The binder covers a surface of the gammaproteobacterial 3-hydroxylacyl-ACP dehydratase made of an exposed β-strand edge, a neighbouring helix and the loops around them. The strand offers backbone hydrogen bonds, and the side chains beside it form a largely nonpolar patch with charged residues at its margins.

Target sequence: MLKDREALCALIPHAGDMCLIERVAEWDDKRIRCLSNTHLDPRHPLRRAGRLHAVHGIEYAAQAAALHGALLTGHRRNTPAATPGRLVAVRDVVFSAVRLDELAQTLVIEAERLIASGEGVIYRFSVGAGGRELLHGRLSVLGGSPPA

Starting design, a 71-residue minibinder: MSKKLRKFKLDLEIYEEDGKVNILFTLEDEDGKTYKSEEELDEDYEFEEIVDDLEDLKDYLSKNYGFRFYL

The predicted pose of the binder on its target:
């Protein structure tokens, strides 16, 4: 199930080329680790002038967090389909790479849920390749919860 | 090239005010100095719009301060 990219992309509000996560390597109640080689695709929808800037690692992290939230909802069964969450903030994001597209190794995206509040969820994230960190930070997702 | 490659800490926050959706970027350099930019977003914004606004800020800082970024 989680190895099938089509099934995985159906859990988040992105389809086709904008579904950036290719595989969930592992997850539990607090964290998720995802893999992707989409940064190597010259037709990547977020490339500009042939380049995929490292800032787009934030979108990879946001999709990993959204996927984690969807998996948690599905794990609890009998939950109706939730409204997808939206990225509303990032904090303390530090980049150690300029571009993702020059890295031949698989992207590893990790997201750890820190806080769930009435307004949203905060995740700590990192994106790496080949054992090298490319960026890290925190992101906040609002919505995707039951109606008030 | 005369420009130094610098690390910045990035914050962004998306909020509604007066029926409009706005985004506030804050970049903090290694000395703790902050550079802020605020832009309006479409109500159904996608990440690409956020990146376009950030690239504008990055270009402004590069032109006016000579910065080069990990970003």
């Amino acid at each position: 199930m989680l190895k099938d990219r089509e099934a995985l992309c159906a859990l988040i509000p992105h389809a086709g080329d904008m579904c950036l996560i290719e595989r969930v390597a592992e997850w539990d109640d607090k964290r998720i680790r995802c893999l992707s080689n989409t940064h190597l695709d010259p037709r990547h929808p977020l490339r500009r002038a042939g380049r995929l800037h490292a800032v787009h690692g934030i979108e990879y992290a946001a999709q990993a967090a959204a996927l984690h939230g969807a998996l948690l909802t599905g794990h609890r069964r009998n939950t109706p389909a939730a409204t997808p969450g939206r990225l509303v903030a990032v904090r303390d994001v530090v980049f150690s790479a300029v571009r993702l597209d020059e890295l031949a190794q698989t992207l590893v995206i990790e997201a750890e849920r820190l806080i769930a509040s009435g307004e949203g969820v905060i995740y700590r994230f990192s994106v790496g390749a080949g054992g090298r960190e490319l960026l890290h930070g925190r992101l906040s997702v609002l919505g995707g919860s039951p109606p008030a | 090239m005369s420009k130094k490659l610098r690390k910045f800490k990035l914050d962004l926050e998306i909020y509604e005010e007066d029926g409009k959706v706005n985004i506030l970027f804050t970049l903090e350099d290694e000395d703790g100095k902050t550079y802020k930019s605020e832009e309006e977003l479409d109500e159904d914004y996608e990440f690409e719009e956020i990146v376009d606004d950030l690239e504008d800020l990055k270009d402004y800082l590069s032109k006016n301060y000579g910065f080069r970024f990990y970003l």

The binder's first strand, from Lys9 to Ile14, runs along target residues Val88 to Val94. Its first helix sets Phe47 and Val51 against the target helix, the preceding loop meets target Arg86, and its C-terminus lies by target Phe95. All structures and effects on binding described here come from computation, with nothing measured in the laboratory. Each mutant is compared with the baseline, the best design up to that point.

Asp11Tyr, in the binder's first strand, greatly reduces predicted binding. The aspartate rests against target Arg91 and hydrogen-bonds to the backbone of target Asp92, despite lying near that residue's negative charge. Tyrosine would remove the repulsion, but the mutant cannot be placed reliably on the target. The short polar side chain may matter more than the charge mismatch.

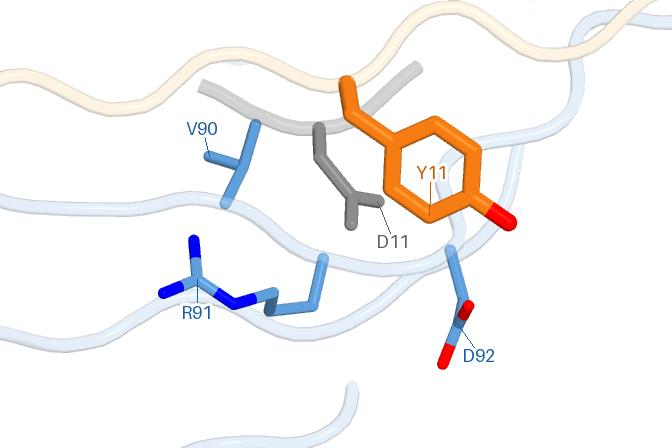
Asp11Tyr overlaid on the earlier design's pose, with the old side chain gray, the new one orange, and target Val90, Arg91 and Asp92 blue. Throughout, dashed lines are the polar contacts of just the one model drawn; the discussion ignores those that don't recur across predictions.

Leu12Phe, one position along, gives a much better predicted binder. Leucine contacts target Ala89 and Val90. Phenylalanine keeps both contacts and the backbone pairing with Val90, and also reaches target Leu87, so the larger ring probably fills this nonpolar patch more completely. Elsewhere, binder Glu48 trades its contact with target Leu46 for a salt bridge to target Arg48. This mutant becomes the baseline.

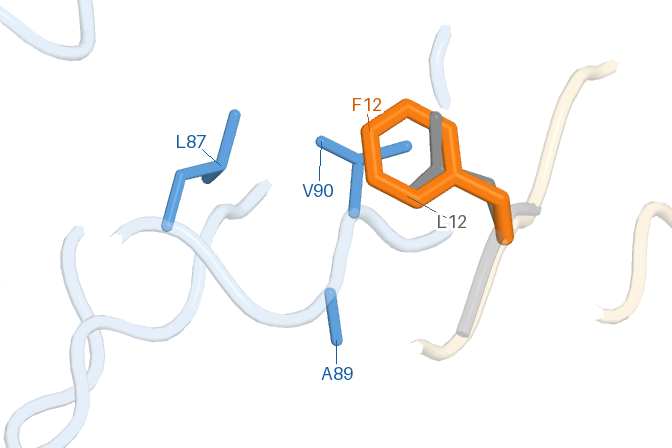
Leu12Phe with target Leu87, Ala89 and Val90.

With Asp52Ser, in the binder's first helix, predicted binding is essentially unchanged. In the baseline, Asp52 forms a salt bridge with target Arg48, whereas serine makes no lasting contact with the target. That ion pair seems to contribute little, perhaps because binder Glu48 engages the same arginine. Asp52 is retained.

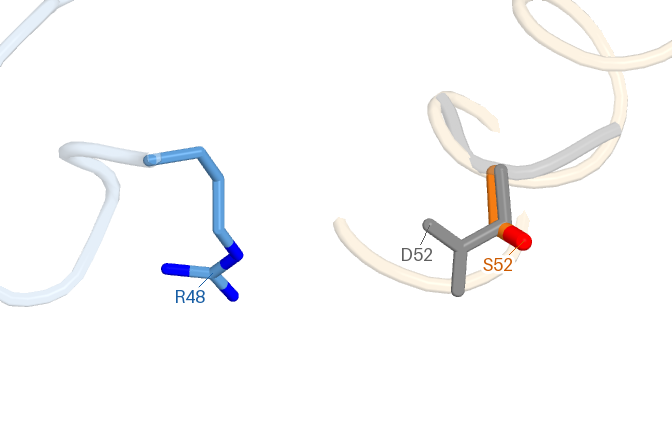
Asp52Ser beside target Arg48.

Glu48Arg, a charge reversal in the same helix, scores about level with the baseline. The salt bridge to target Arg48 gives way to two neighbouring positive charges, but the new arginine hydrogen-bonds to the backbone of target Pro45 and lies against target Leu46. Binder Phe47 also picks up target His56. Gains and losses plausibly cancel, and the glutamate stays.

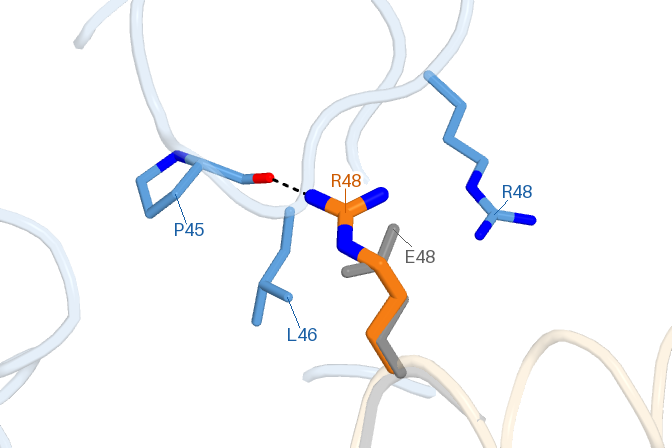
Glu48Arg with target Pro45, Leu46 and Arg48.

Leu71Ala, at the binder's C-terminus, increases predicted affinity. Leucine only grazes target Ala54 and Val55, while alanine makes backbone-to-backbone hydrogen bonds with them and sits against target Phe95. The smaller side chain appears to let the main chain settle closer to the target helix. In addition, binder Phe8 now meets target Phe95, and binder Glu48 regains target Leu46. Ala71 joins Phe12 in the baseline.

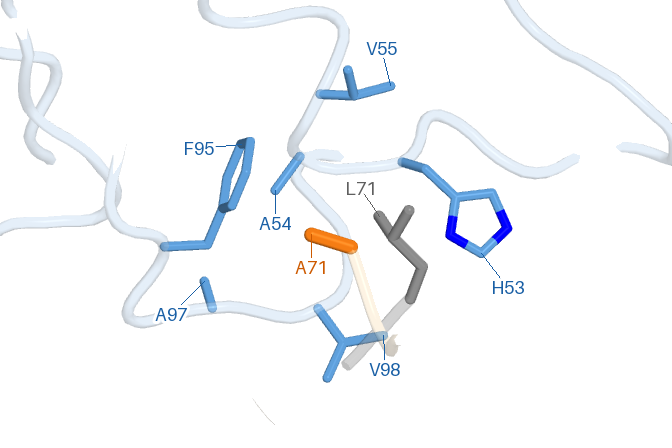
Leu71Ala among target His53, Ala54, Val55, Phe95, Ala97 and Val98.

Ile14Gln, in the first strand, scores far below the new baseline. Isoleucine holds target Val88 through both backbone pairing and nonpolar contact, and with glutamine no dependable bound arrangement emerges. A β-branched hydrophobic residue favors strand geometry and suits a valine neighbour, advantages that a flexible polar side chain probably gives up.

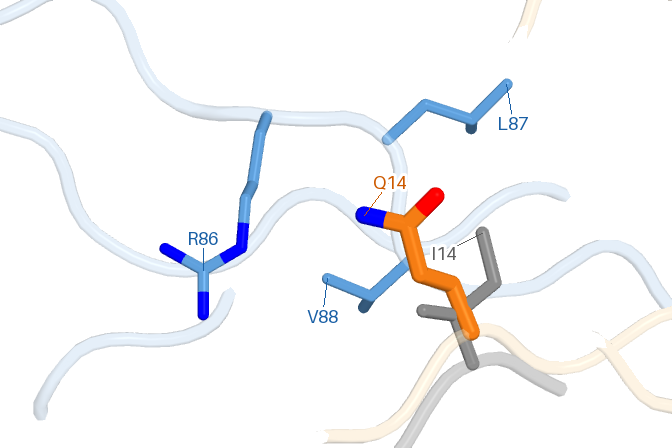
Ile14Gln alongside target Arg86, Leu87 and Val88.

Phe47Met, in the first helix, is a poorer predicted binder. The phenylalanine ring spans Ile58 and Glu59 of the target helix and Leu87 of the target strand. Methionine keeps the helix contacts but loses Leu87, which suggests that a slim, flexible chain bridges the two elements less well than a broad ring.

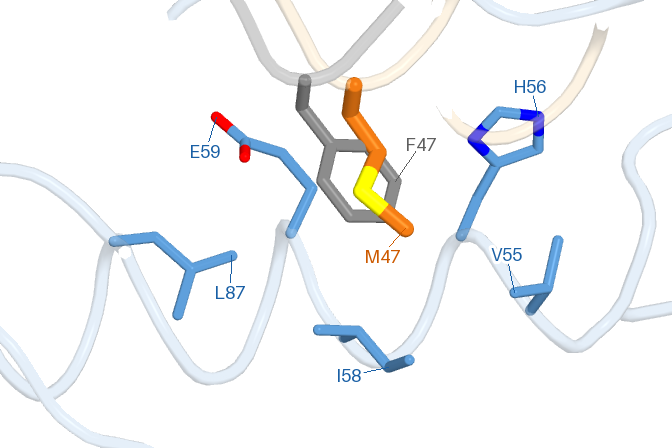
Phe47Met with target Val55, His56, Ile58, Glu59 and Leu87.

Glu48Arg, made this time on the baseline carrying Ala71, reduces predicted binding. Arginine again reaches the backbone of target Pro45 and touches target Leu46, and again exchanges the salt bridge for a like charge near target Arg48. Here, however, the glutamate already contacts Leu46, so there may be less to gain. The backbone of binder Tyr45 also loses its hydrogen bond to target Arg86. A substitution that is neutral in one background can be costly in another.

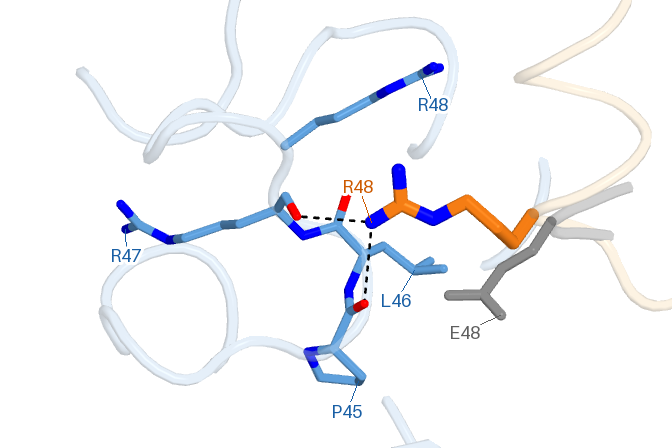
Glu48Arg in the Ala71 background, with target Pro45, Leu46, Arg47 and Arg48.

With Val51Leu, predicted affinity decreases sharply. Valine sits on the binder helix against target Val55 and His56, and the leucine mutant has no well-defined position on the target. Both residues are hydrophobic, so the likely difficulty is shape, with too little room between the helices for a longer side chain.

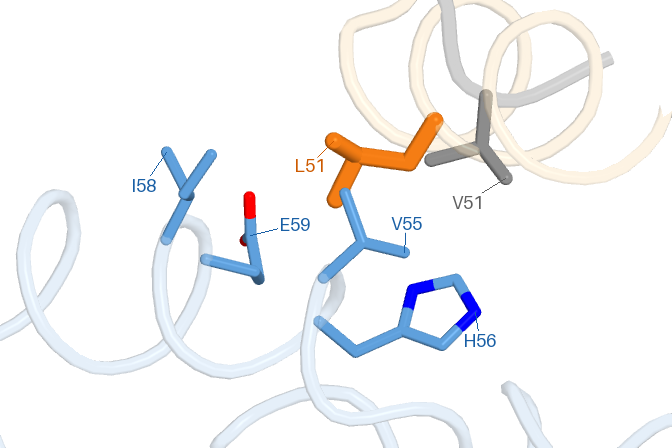
Val51Leu facing target Val55, His56, Ile58 and Glu59.

Tyr45Phe, in the loop before the binder helix, makes a much poorer predicted binder. Tyrosine lies against target Arg86, bonds to it through the main chain, and makes a side-chain hydrogen bond to the backbone of target Leu87. Phenylalanine holds none of these steadily, and binder Glu43 loses its bond to Arg86 as well. Since only the hydroxyl is removed, that group seems to anchor the loop.

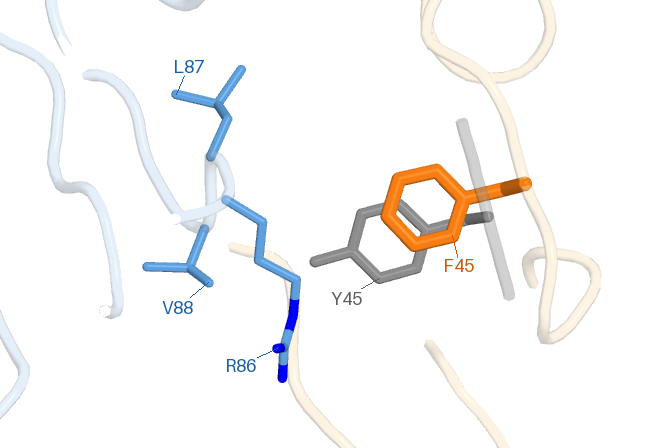
Tyr45Phe next to target Arg86, Leu87 and Val88.

Phe47Leu scores far below the baseline. Leucine still touches target Glu59 and Leu87 but no longer reaches Ile58. Farther away, binder Lys9 loses its packing and salt bridge with target Asp92, and binder Glu43 its bond to target Arg86. New hydrogen bonds from binder Glu55 and Lys58 to target His53 do not compensate. Such scattered changes suggest that the binder shifts when the ring is replaced by leucine.

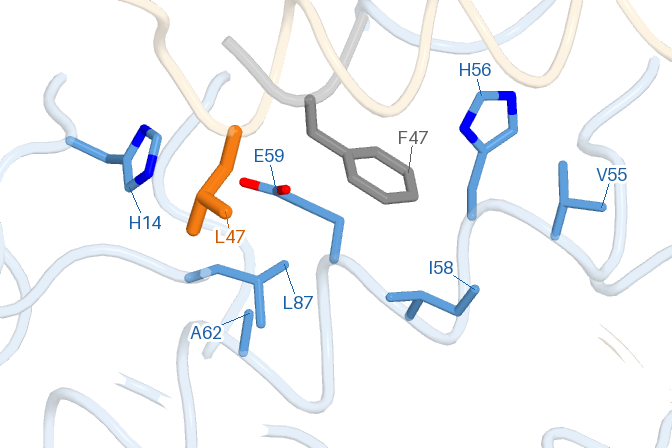
Phe47Leu amid target residues including Ile58, Glu59, Ala62 and Leu87.

Ile50Val, also in the first helix, strongly reduces predicted binding. Neither residue is in sustained contact with the target, and the one interaction lost is the backbone hydrogen bond from binder Glu43 to target Arg86. The contacts do not readily explain so large an effect, though Ile50 may support the binder's own packing.

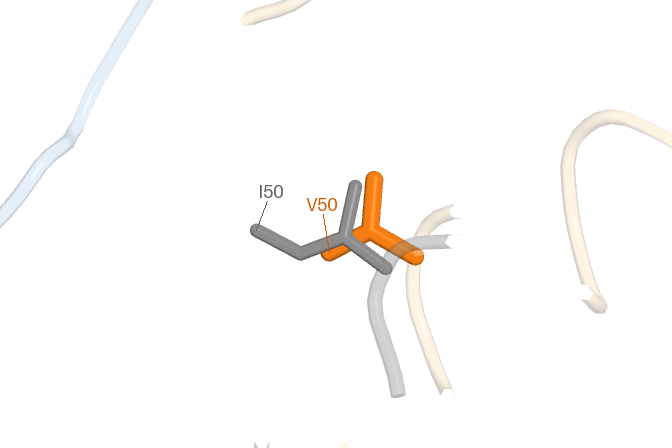
Ile50Val, with no target residue near enough to be drawn.

Leu10Val, in the first strand, brings a large decrease in predicted affinity. Leucine pairs its backbone with target Val93 and extends its side chain to target Val90 and Phe95. Valine preserves the pairing but loses both nonpolar contacts. It is generally a good strand former, yet seems too short for this site.

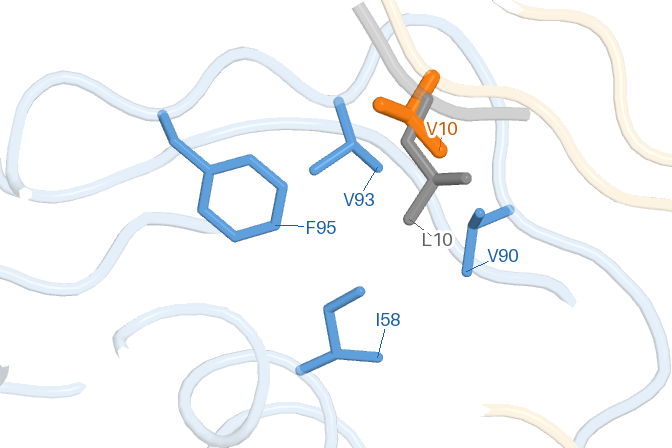
Leu10Val with target Ile58, Val90, Val93 and Phe95.

Leu10Tyr, at the same position, is a far poorer predicted binder than the baseline. No trustworthy model of the complex results, so the new contacts are unknown. The space that leucine occupies by target Val90 and Phe95 is probably too tight for the ring or too nonpolar for its hydroxyl.

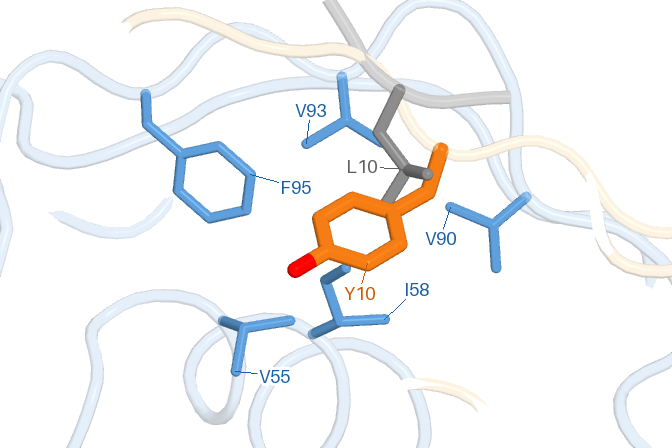
Leu10Tyr with target Val55, Ile58, Val90, Val93 and Phe95.

With Glu43Phe, in the loop before the helix, predicted binding is greatly reduced. Glu43 bonds to target Arg86 through its backbone, which phenylalanine could in principle also do, yet the mutant's placement is uncertain. That contact alone does not account for the result. A change in loop shape or the loss of negative charge near the arginine might contribute.

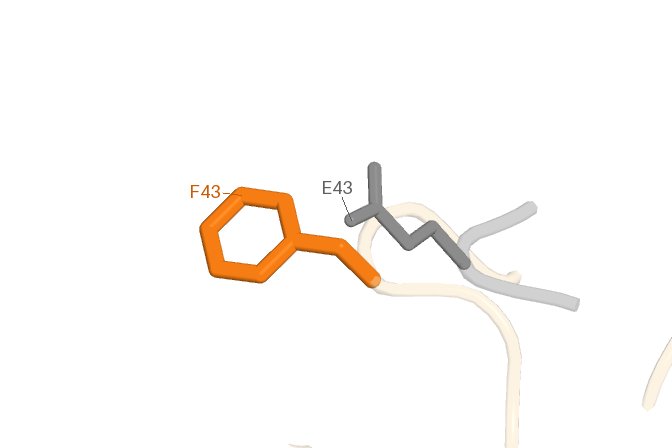
Glu43Phe, shown without target residues because none lies close enough.

Glu46Phe, in the same loop, also scores far below the baseline. The glutamate only brushes target His14, and the phenylalanine mutant finds no convincing binding mode. With so little direct contact to lose, the cause is unclear, although a bulky nonpolar group may be ill suited to the entrance of the binder helix.

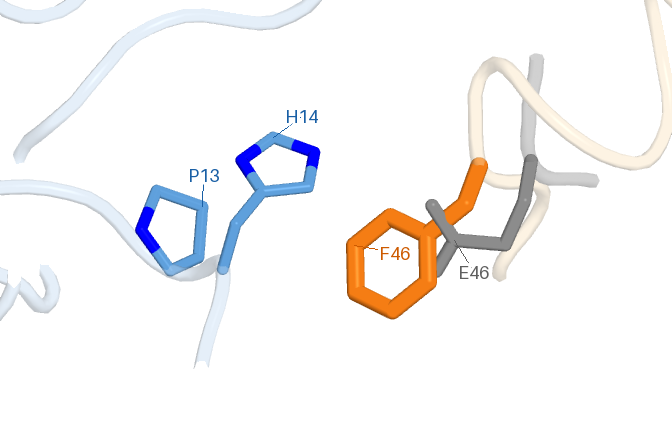
Glu46Phe near target Pro13 and His14.

Ile14Phe decreases predicted affinity steeply. Where isoleucine pairs with and leans on target Val88, phenylalanine leaves the complex poorly defined. Taken with the glutamine mutant, this suggests that hydrophobicity alone is insufficient and that the position prefers a compact, branched shape.

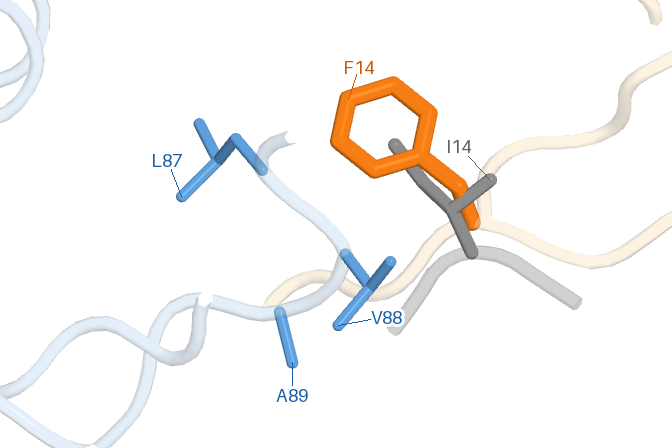
Ile14Phe alongside target Leu87, Val88 and Ala89.

Phe47His yields a much poorer predicted binder. Histidine retains target Glu59 and Leu87 but loses Ile58, and binder Tyr70 comes away from target Val98. Its ring is smaller and more polar than that of phenylalanine. Both replacements that lose Ile58, leucine and histidine, cost more than methionine, which keeps it, so that contact may be especially valuable.

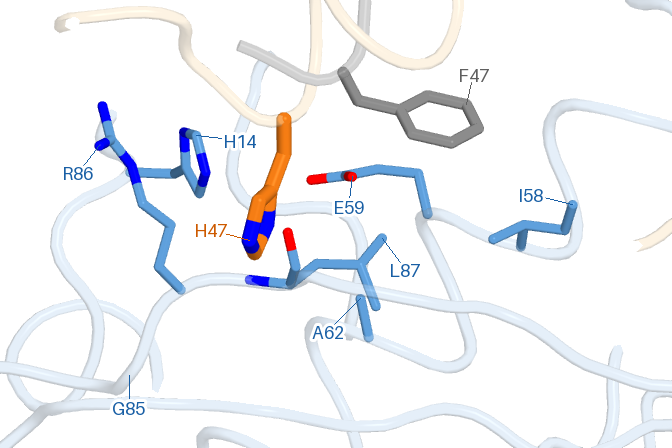
Phe47His amid target residues including His14, Ile58, Glu59 and Leu87.

Leu10Thr greatly reduces predicted binding. Leucine's contacts with target Val90 and Phe95 have no clear counterpart, since the mutant cannot be positioned with confidence. Threonine is as short as valine and also polar. Together, the substitutions at this position point to a need for a nonpolar side chain of about leucine's size.

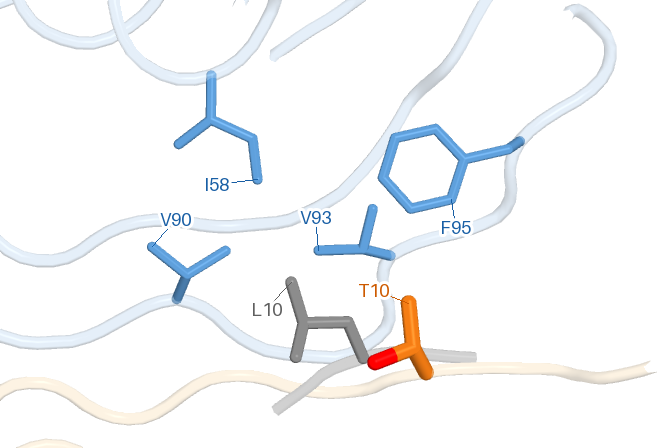
Leu10Thr with target Ile58, Val90, Val93 and Phe95.

The best design overall carries Leu12Phe and Leu71Ala. It is a much better predicted binder than the starting design, and its interface is modelled with confidence.

Final sequence: MSKKLRKFKLDFEIYEEDGKVNILFTLEDEDGKTYKSEEELDEDYEFEEIVDDLEDLKDYLSKNYGFRFYA

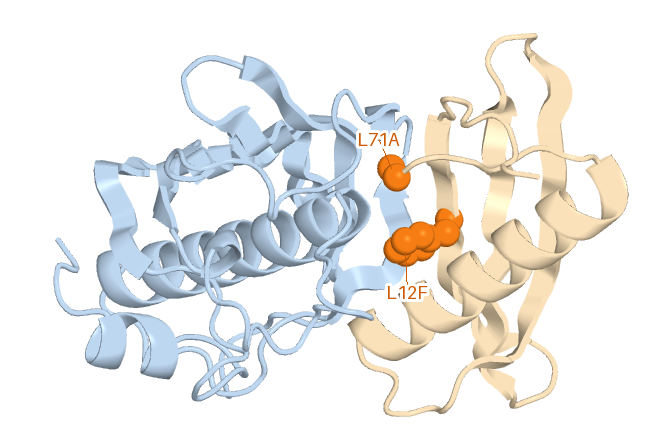
The whole final complex, with the target pale blue, the binder pale orange, and the side chains changed by Leu12Phe and Leu71Ala as orange spheres.

Against this target, the predictions favor a binder strand that pairs with the backbone of target Val88, Val90 and Val93 and carries closely fitted nonpolar side chains: leucine at binder position 10, phenylalanine at 12 and isoleucine at 14, with aspartate preferred to tyrosine at 11. On the binder helix, they favor Phe47 spanning target Ile58 and Leu87, a compact Val51, and Ile50 despite its lack of direct contact. Binder Tyr45 appears to need its hydroxyl, and a small residue at 71 suits backbone bonding to target Ala54 and Val55.

Charge pairing with target Arg48 looks secondary, as binder Asp52 can become serine with little predicted effect, though reversing the charge of binder Glu48 is neutral at best. The predictions argue against shortening or adding polarity to the fitted nonpolar residues, enlarging binder positions 10, 14 or 51, and replacing the loop glutamates at 43 and 46 with phenylalanine. Among the positions tried, a new aromatic ring improves predicted binding only at 12, where it reaches target Leu87.